The target is a contact-dependent growth inhibition system immunity protein from Paraburkholderia: MNMIYKNLDEFLGAYFHQDWSEDEPTADRIVNKYLSEWPRGDALLALRELEDLLSKNHDETKLRELLDEMGCYYDPSGDAMTCTSWLSNVREKMATRLLE

The starting binder is a nanobody, numbered sequentially along its chain: QVQLQESGGGLVQPGGSLRLSCAASGTNINSLLMGWYRQAPGKERELVASIVLEVFTKYAESVEGRFTISRDNVKNTLYLQMNSLKPEDTAMYYCRDELFQSWGQGTQVTVSS

Predicted starting complex, target first:
């Protein structure tokens, strides 16, 4: 559990749990599911925390550690992505969807 | 919870410019998603522009390229810079905090020669 990024932790821990691929076939569809199901206000807070996380310019080792701490079982390297590139795509998707 | 107050409206000639402001006050001001709306007499209130996290913006097609939404987090103030104003922009303009669904009282913009 990450107390600094509480809302991001809730998102990643709940939706990218150990068996996440039984819920949806891809990480992108999991993010869509979160945005369709989770309260908009809490998703906005998670986006703010994600912006802060990305602003720290952590290297990949640190990002992997933070994702593990937040209970994220998804590994972006399985989709030929870095943690940075995946999280940046998640940020863009969240912002686009929340502006709709 | 959140109190919103618009200002900066007025009478302006076609082609002119105005800058609207929306001051937010109250407890726990987390205005992460804000918008400007307008309502002409006898018309439905319509979205003009919205902004999330000071960075991501969306505009109605009718105002894109002419209006710019921005936010000053230090002052807790939302802005709408309106350039190249047209008579059809005449309306009461409202700001809104989308999370709390709070409205301001509005400021009138009238574009007329």
């Amino acid at each position: 559990m990450n107390m600094i990024y509480k809302n991001l932790d809730e998102f990643l821990g709940a939706y990218f749990h150990q068996d996440w691929s039984e819920d949806e076939p891809t990480a992108d569809r999991i993010v869509n599911k979160y945005l369709s199901e989770w309260p908009r206000g809490d998703a906005l807070l998670a986006l703010r925390e994600l912006e802060d996380l990305l602003s720290k310019n952590h290297d990949e080792t640190k990002l992997r550690e933070l994702l593990d701490e937040m209970g994220c079982y998804y590994d972006p390297s399985g989709d030929a992505m870095t943690c940075t590139s995946w999280l940046s795509n998640v940020r863009e998707k969240m912002a686009t969807r929340l502006l709709e | 919870q959140v109190q919103l107050q618009e200002s900066g409206g007025g009478l302006v000639q076609p082609g002119g410019s105005l800058r609207l402001s929306c001051a937010a006050s109250g407890t726990n001001i987390n205005s992460l998603l804000m918008g400007w709306y307008r309502q002409a007499p006898g018309k439905e209130r319509e979205l003009v522009a919205s902004i999330v996290l000071e960075v991501f913006t969306k505009y109605a097609e009718s105002v894109e390229g002419r209006f710019t939404i921005s936010r000053d987090n230090v002052k807790n103030t939302l802005y709408l810079q309106m350039n190249s104003l047209k008579p059809e922009d005449t309306a009461m303009y409202y700001c809104r905090d989308e999370l709390f669904q709070s409205w301001g009282q509005g400021t009138q913009v009238t574009v007329s020669s």

The site is mostly helical, formed by the target's segments from R40 to E51 and from R91 to E100, where leucines lie among charged residues. In the starting binder, L32 and L33 of CDR1 rest on the target's L44, with L32 also reaching L45. From CDR2, V52 meets the target's L99, L53 lies against L47 and R48, and F56 covers R91 and A95. The binder has its own L99, in CDR3, which sits against the target's G41.

All structures here are computed, and so is every verdict on whether binding rises or falls. Each design is made from, and compared with, the best one so far, called the parent.

Carrying L99P, the binder is predicted to be weaker than the parent. The CDR3 leucine lies against the target's G41, whereas proline keeps no lasting contact. Glycine leaves an open patch on a helix, and the compact proline ring probably cannot reach across to cover it.

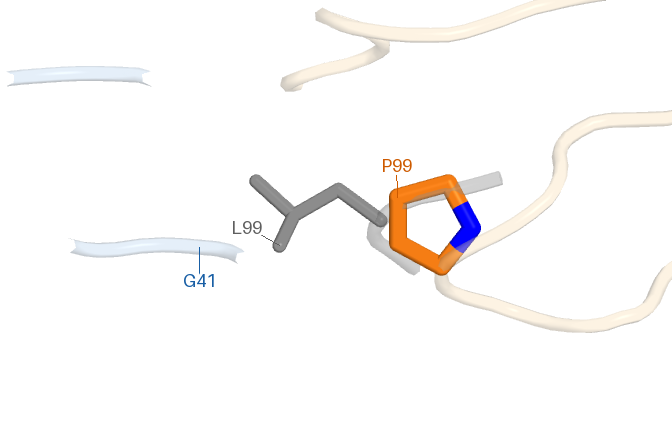
L99P beside the target's G41, with the old side chain gray, the new one orange and target residues blue. Here and below, any dashes link polar atoms that lie close in one sampled model; only those that persist from model to model count as bonds in the text.

Together, L32Y and L53R render the binder far less potent in the model. The original leucines cover the target's L44, L45, L47 and R48, but the new design has no reliable placement. Arginine beside R48 could be repelled and tyrosine could be too bulky, though their effects cannot be separated.

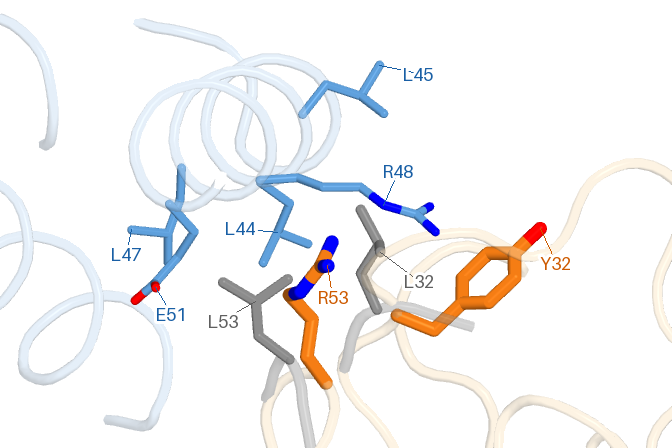
L32Y and L53R, laid onto the parent's pose, near the target's L44, L45, L47, R48 and E51.

When I51E is evaluated, it looks like a downgrade in predicted binding. The binder's I51, in CDR2, only grazes the target's L99, yet with glutamate the binding position becomes uncertain. So small a contact hardly explains the loss; a charge here may unsettle the nanobody's own packing.

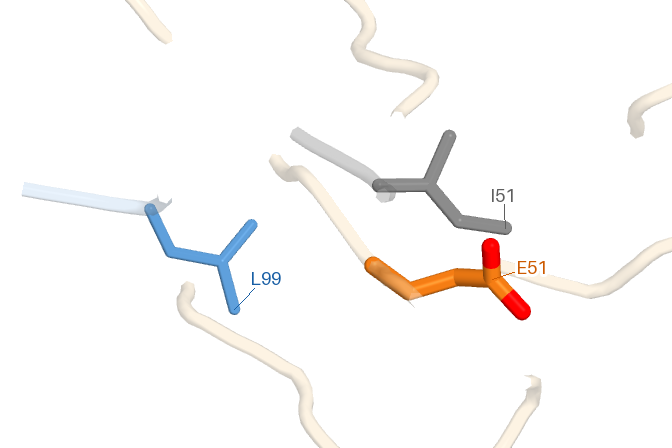
I51E and the target's L99.

With F56K, the binder is expected to bind less avidly. Lysine gives up the ring's contact with the target's R91, forms a salt bridge with E92 and lies along A95, T96 and L99, while the binder's V55 reaches E51. An exposed salt bridge competes with water, and apparently does not repay the loss of a broad aromatic face.

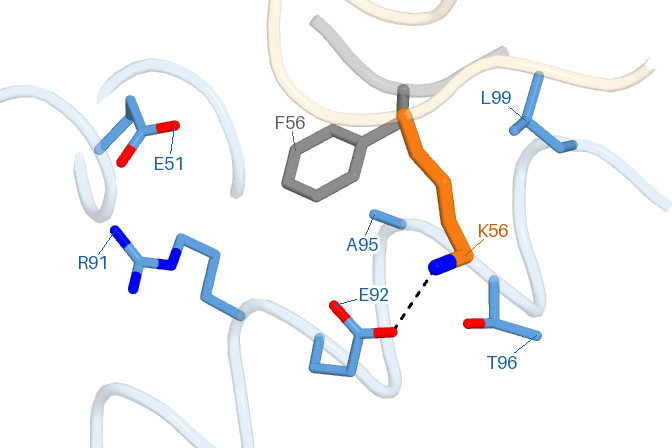
F56K among the target's E51, R91, E92, A95, T96 and L99.

A design carrying L32F and L53I is predicted to be a much weaker binder than the parent. The leucine contacts with the target's L44, L45, L47 and R48 give way to an uncertain docking. Both replacements are hydrophobic, which suggests that shape also matters at one or both positions.

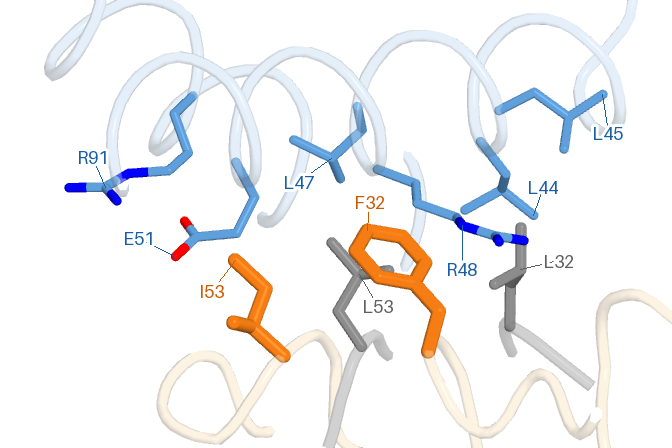
L32F and L53I near the target's L44, L45, L47, R48, E51 and R91.

The pair L53N and T57L renders the binder much less potent by prediction, and no dependable complex emerges. In CDR2, the parent's L53 leans on the target's L47 and R48, while T57 only brushes L99. Losing the nonpolar side chain at 53 is a plausible cause, but T57L may contribute.

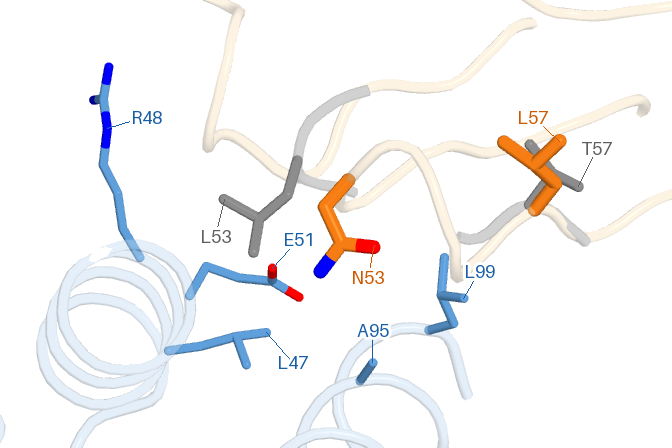
L53N and T57L, laid onto the parent's pose, near the target's L47, R48, E51, A95 and L99.

Assessed together, L32P and F56Y look like an upgrade in predicted binding. Proline keeps the contact with the target's L44 and exchanges L45 for R48. Tyrosine stays on A95 and shifts from R91 to E92, a suitable neighbor for a ring with a hydroxyl group. The binder's L53 also gains the target's E51, and its L99 gains L45. This comparison cannot divide the credit, and both replacements pass into the new parent.

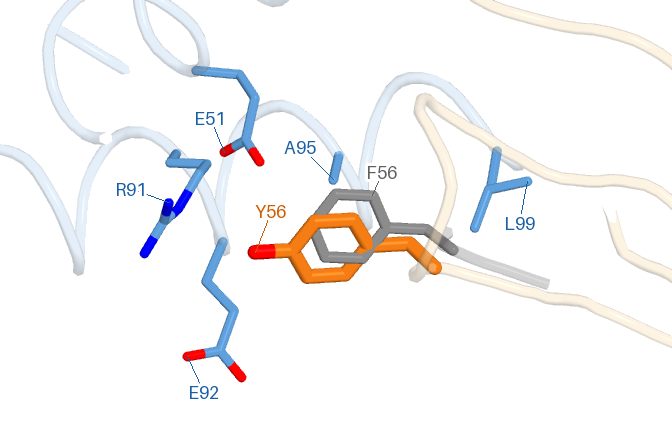
F56Y among the target's E51, R91, E92, A95 and L99.

With L99D, the binder is expected to bind far less avidly. The CDR3 leucine now covers the target's G41, L44 and L45, and aspartate leaves the binder without a reliable position. A carboxylate pressed against this nonpolar patch would shed water and find no compensating partner.

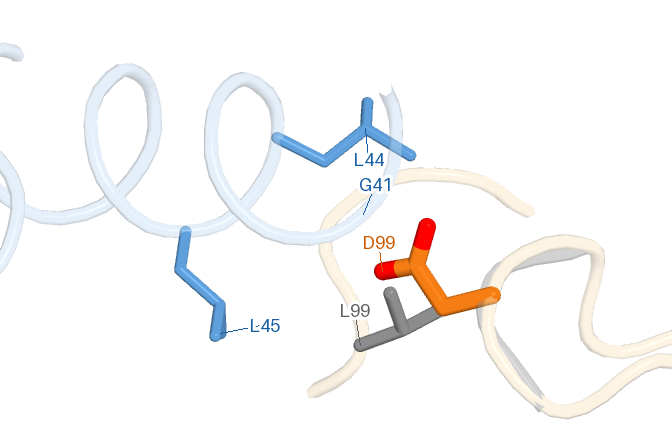
L99D, laid onto the parent's pose, beside the target's G41, L44 and L45.

Carrying S31W, the binder is computed to be weaker than the parent. Like serine, tryptophan at this CDR1 position scarcely reaches the target's R48, and the neighboring P32 loses its contact with that arginine. The large ring seems to disturb the loop without adding useful packing.

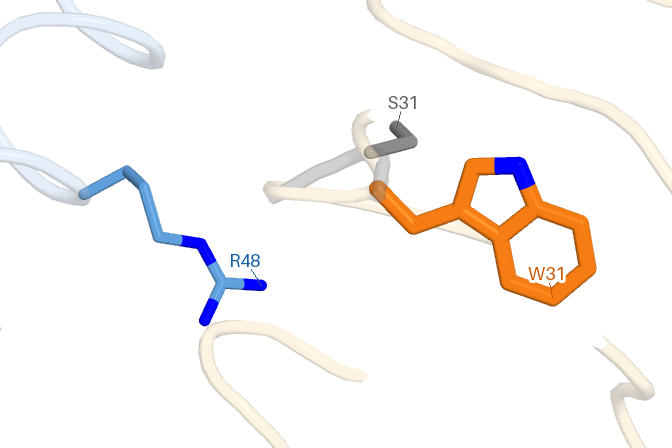
S31W and the target's R48.

Y56R renders the binder less potent in the prediction. Tyrosine lies over the target's E92 and A95; arginine leaves both to rest on T96 and hydrogen-bond to it. As with lysine, a flexible, charged side chain appears a poor substitute for the ring.

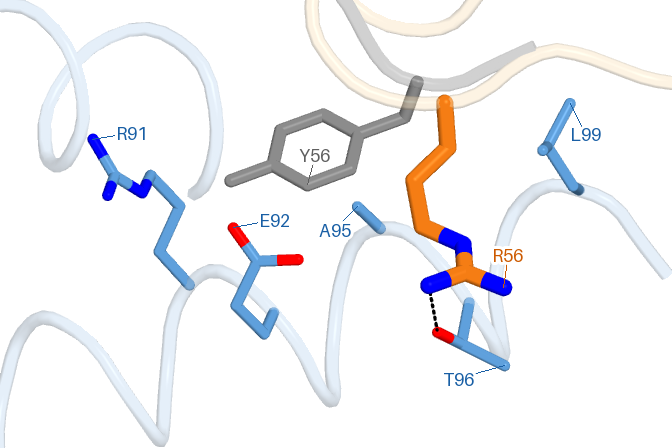
Y56R among the target's R91, E92, A95, T96 and L99.

In the model, V52W looks like a severe downgrade. The binder's valine nestles among the target's L47, A95 and L99, and with tryptophan no trustworthy arrangement is found. This hydrophobic recess between the helices is probably too small for an indole ring.

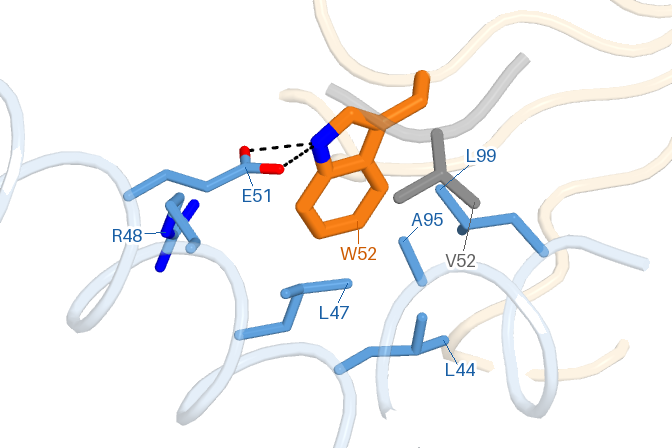
V52W among the target's L44, L47, R48, E51, A95 and L99.

With S50I and L53K, the binder is predicted to bind much less avidly, and its placement becomes uncertain. In the parent's CDR2, S50 only skims the target's L99, while L53 rests on L47 and E51. Lysine might pair with E51, but would also bring a positive charge near R48. Either replacement could be responsible.

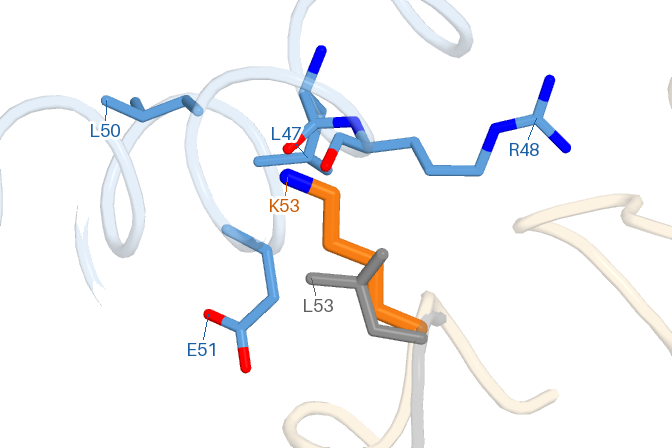
L53K, laid onto the parent's pose, near the target's L47, R48, L50 and E51.

Carrying Y56L, the binder is expected to be weaker than the parent. Leucine keeps the target's A95 and adds T96 and L99, but abandons E92. Since an uncharged replacement also falls short, the ring itself probably matters here.

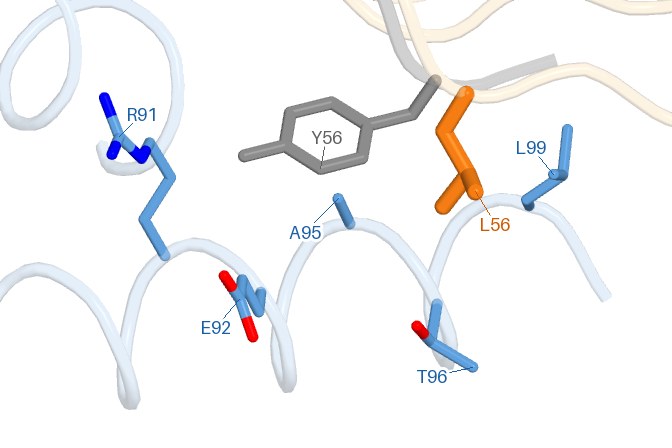
Y56L among the target's R91, E92, A95, T96 and L99.

S31E and I51M together render the binder less potent by computation. Glutamate forms no steady contact, although the serine it replaces lies at the edge of the target's R48, and the binder's P32 again loses that arginine. Methionine, like isoleucine, just brushes the target's L99. The loss may arise in CDR1, but the pair leaves this open.

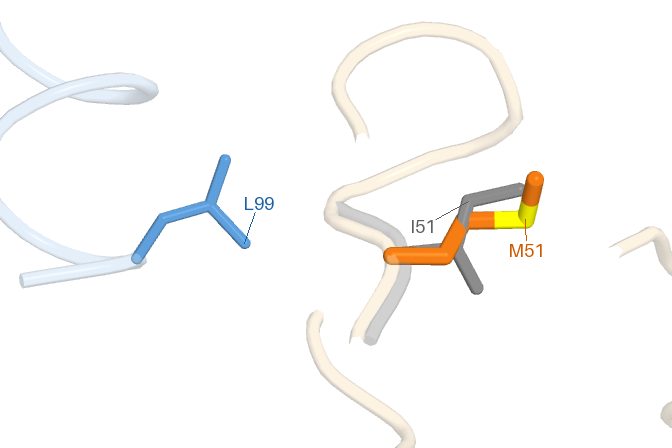
I51M and the target's L99.

Evaluated as a pair, S31Y and L99Y look like a downgrade in predicted binding. Where serine only grazed the target's R48, Y31 hydrogen-bonds to the backbone of G41 and lies on L44 and L45. The binder's Y99 retains G41 and L45 but loses L44. The two rings may compete for one patch, though the contacts do not clearly explain the result.

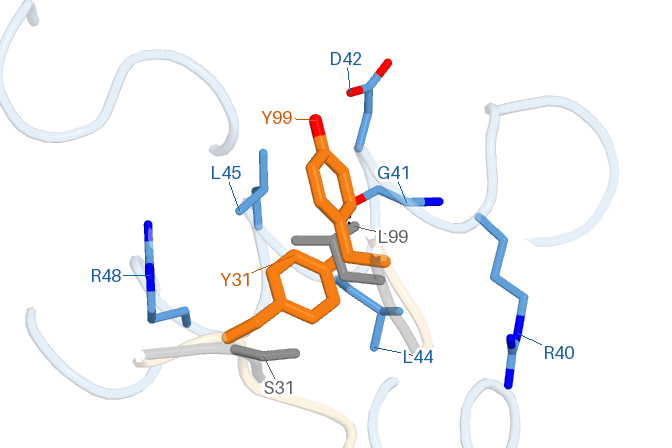
S31Y and L99Y near the target's R40, G41, D42, L44, L45 and R48.

With V55T, the binder is predicted to bind more avidly. Neither side chain at this CDR2 position keeps a steady hold on the target, so contacts do not account for the gain. Threonine has nearly the shape of valine, and its hydroxyl may better suit a position facing water. This design becomes the parent.

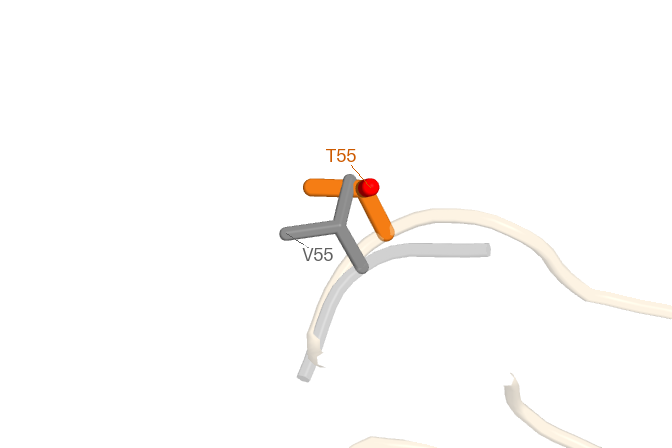
V55T, with no target residue close enough to be drawn.

Carrying P32L, the binder is modelled as weaker than the parent. The restored leucine adds the target's L45 to proline's contacts with L44 and R48, but the binder's L99 loses L45. The binder's N30 also trades its backbone hydrogen bond to R48 for one from its side chain. This reversal shows that proline is favored in its own right, perhaps because it holds CDR1 in a suitable conformation.

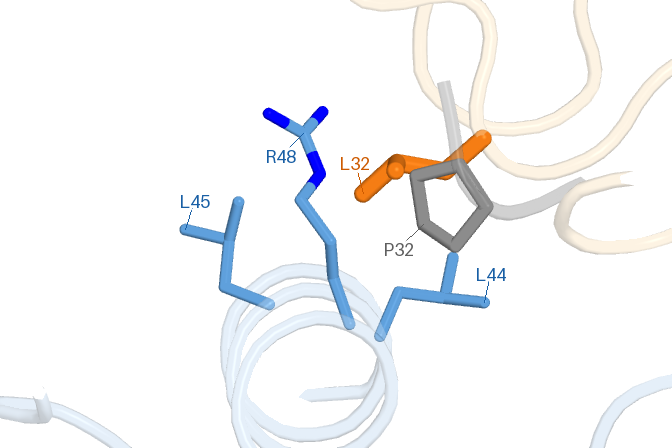
P32L beside the target's L44, L45 and R48.

S50P renders the binder far less potent in the prediction. Proline sits against the target's L99, which serine hardly reaches, so the contacts offer no explanation. Position 50 lies in the strand leading into the CDR2 loop, where proline would remove a backbone hydrogen-bond donor and could distort the fold.

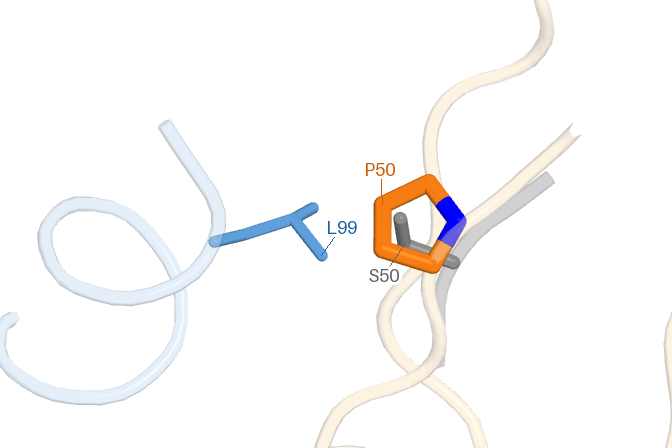
S50P and the target's L99.

On evaluation, V52L looks like an upgrade in predicted binding. In this parent, valine touches the target's A95 and L99; leucine keeps both and extends to L47. The binder's L53 regains R48, Y56 hydrogen-bonds to E92, and K58 hydrogen-bonds to the backbone of the target's L99, although the CDR3 leucine loses L44. One extra carbon seems to fill the recess without the crowding expected of tryptophan, and the replacement is kept.

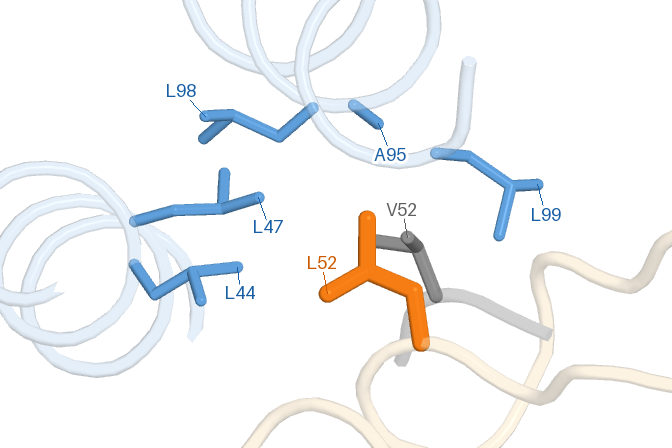
V52L among the target's L44, L47, A95, L98 and L99.

This last design is the best overall, combining L32P, V52L, V55T and F56Y. Its interface is modelled with confidence, and it is predicted to bind far better than the starting nanobody.

Its sequence is: QVQLQESGGGLVQPGGSLRLSCAASGTNINSPLMGWYRQAPGKERELVASILLETYTKYAESVEGRFTISRDNVKNTLYLQMNSLKPEDTAMYYCRDELFQSWGQGTQVTVSS

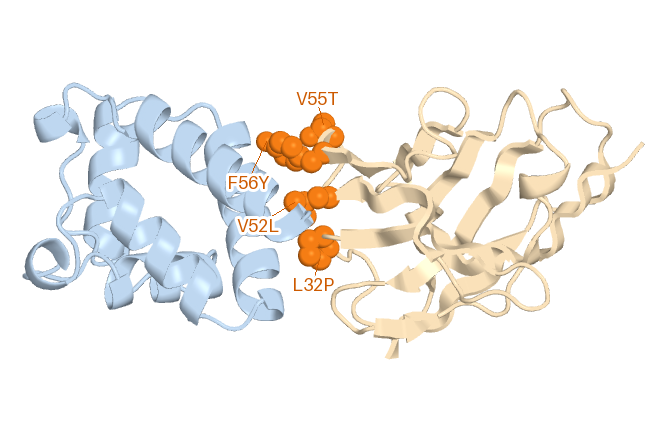
The final complex, with the target pale blue, the binder pale orange and the side chains that differ from the start as orange spheres.

For this target, the predictions favor nonpolar side chains of moderate size across both helices. The binder's position 52 does best with leucine, set among the target's L47, A95 and L99. The binder's P32 and L33 cover L44, and its CDR3 L99 covers G41 and L45. Leucine also appears suited to position 53, against the target's R48 and E51, although it is never replaced alone. Position 56 favors an aromatic ring over A95, with tyrosine able to hydrogen-bond to E92. Around this core, the binder's N30 backbone bonds to R48 and its K58 to the backbone of the target's L99, while threonine is preferred to valine at 55.

The same predictions argue against large rings at the binder's positions 31 and 52, charges at 51, 56 and 99, and proline at 50 or 99. A new salt bridge, hydrogen bond or packing contact is not enough by itself: the favored side chains seem to be those that fit the available space and let their neighbors sit well against the target.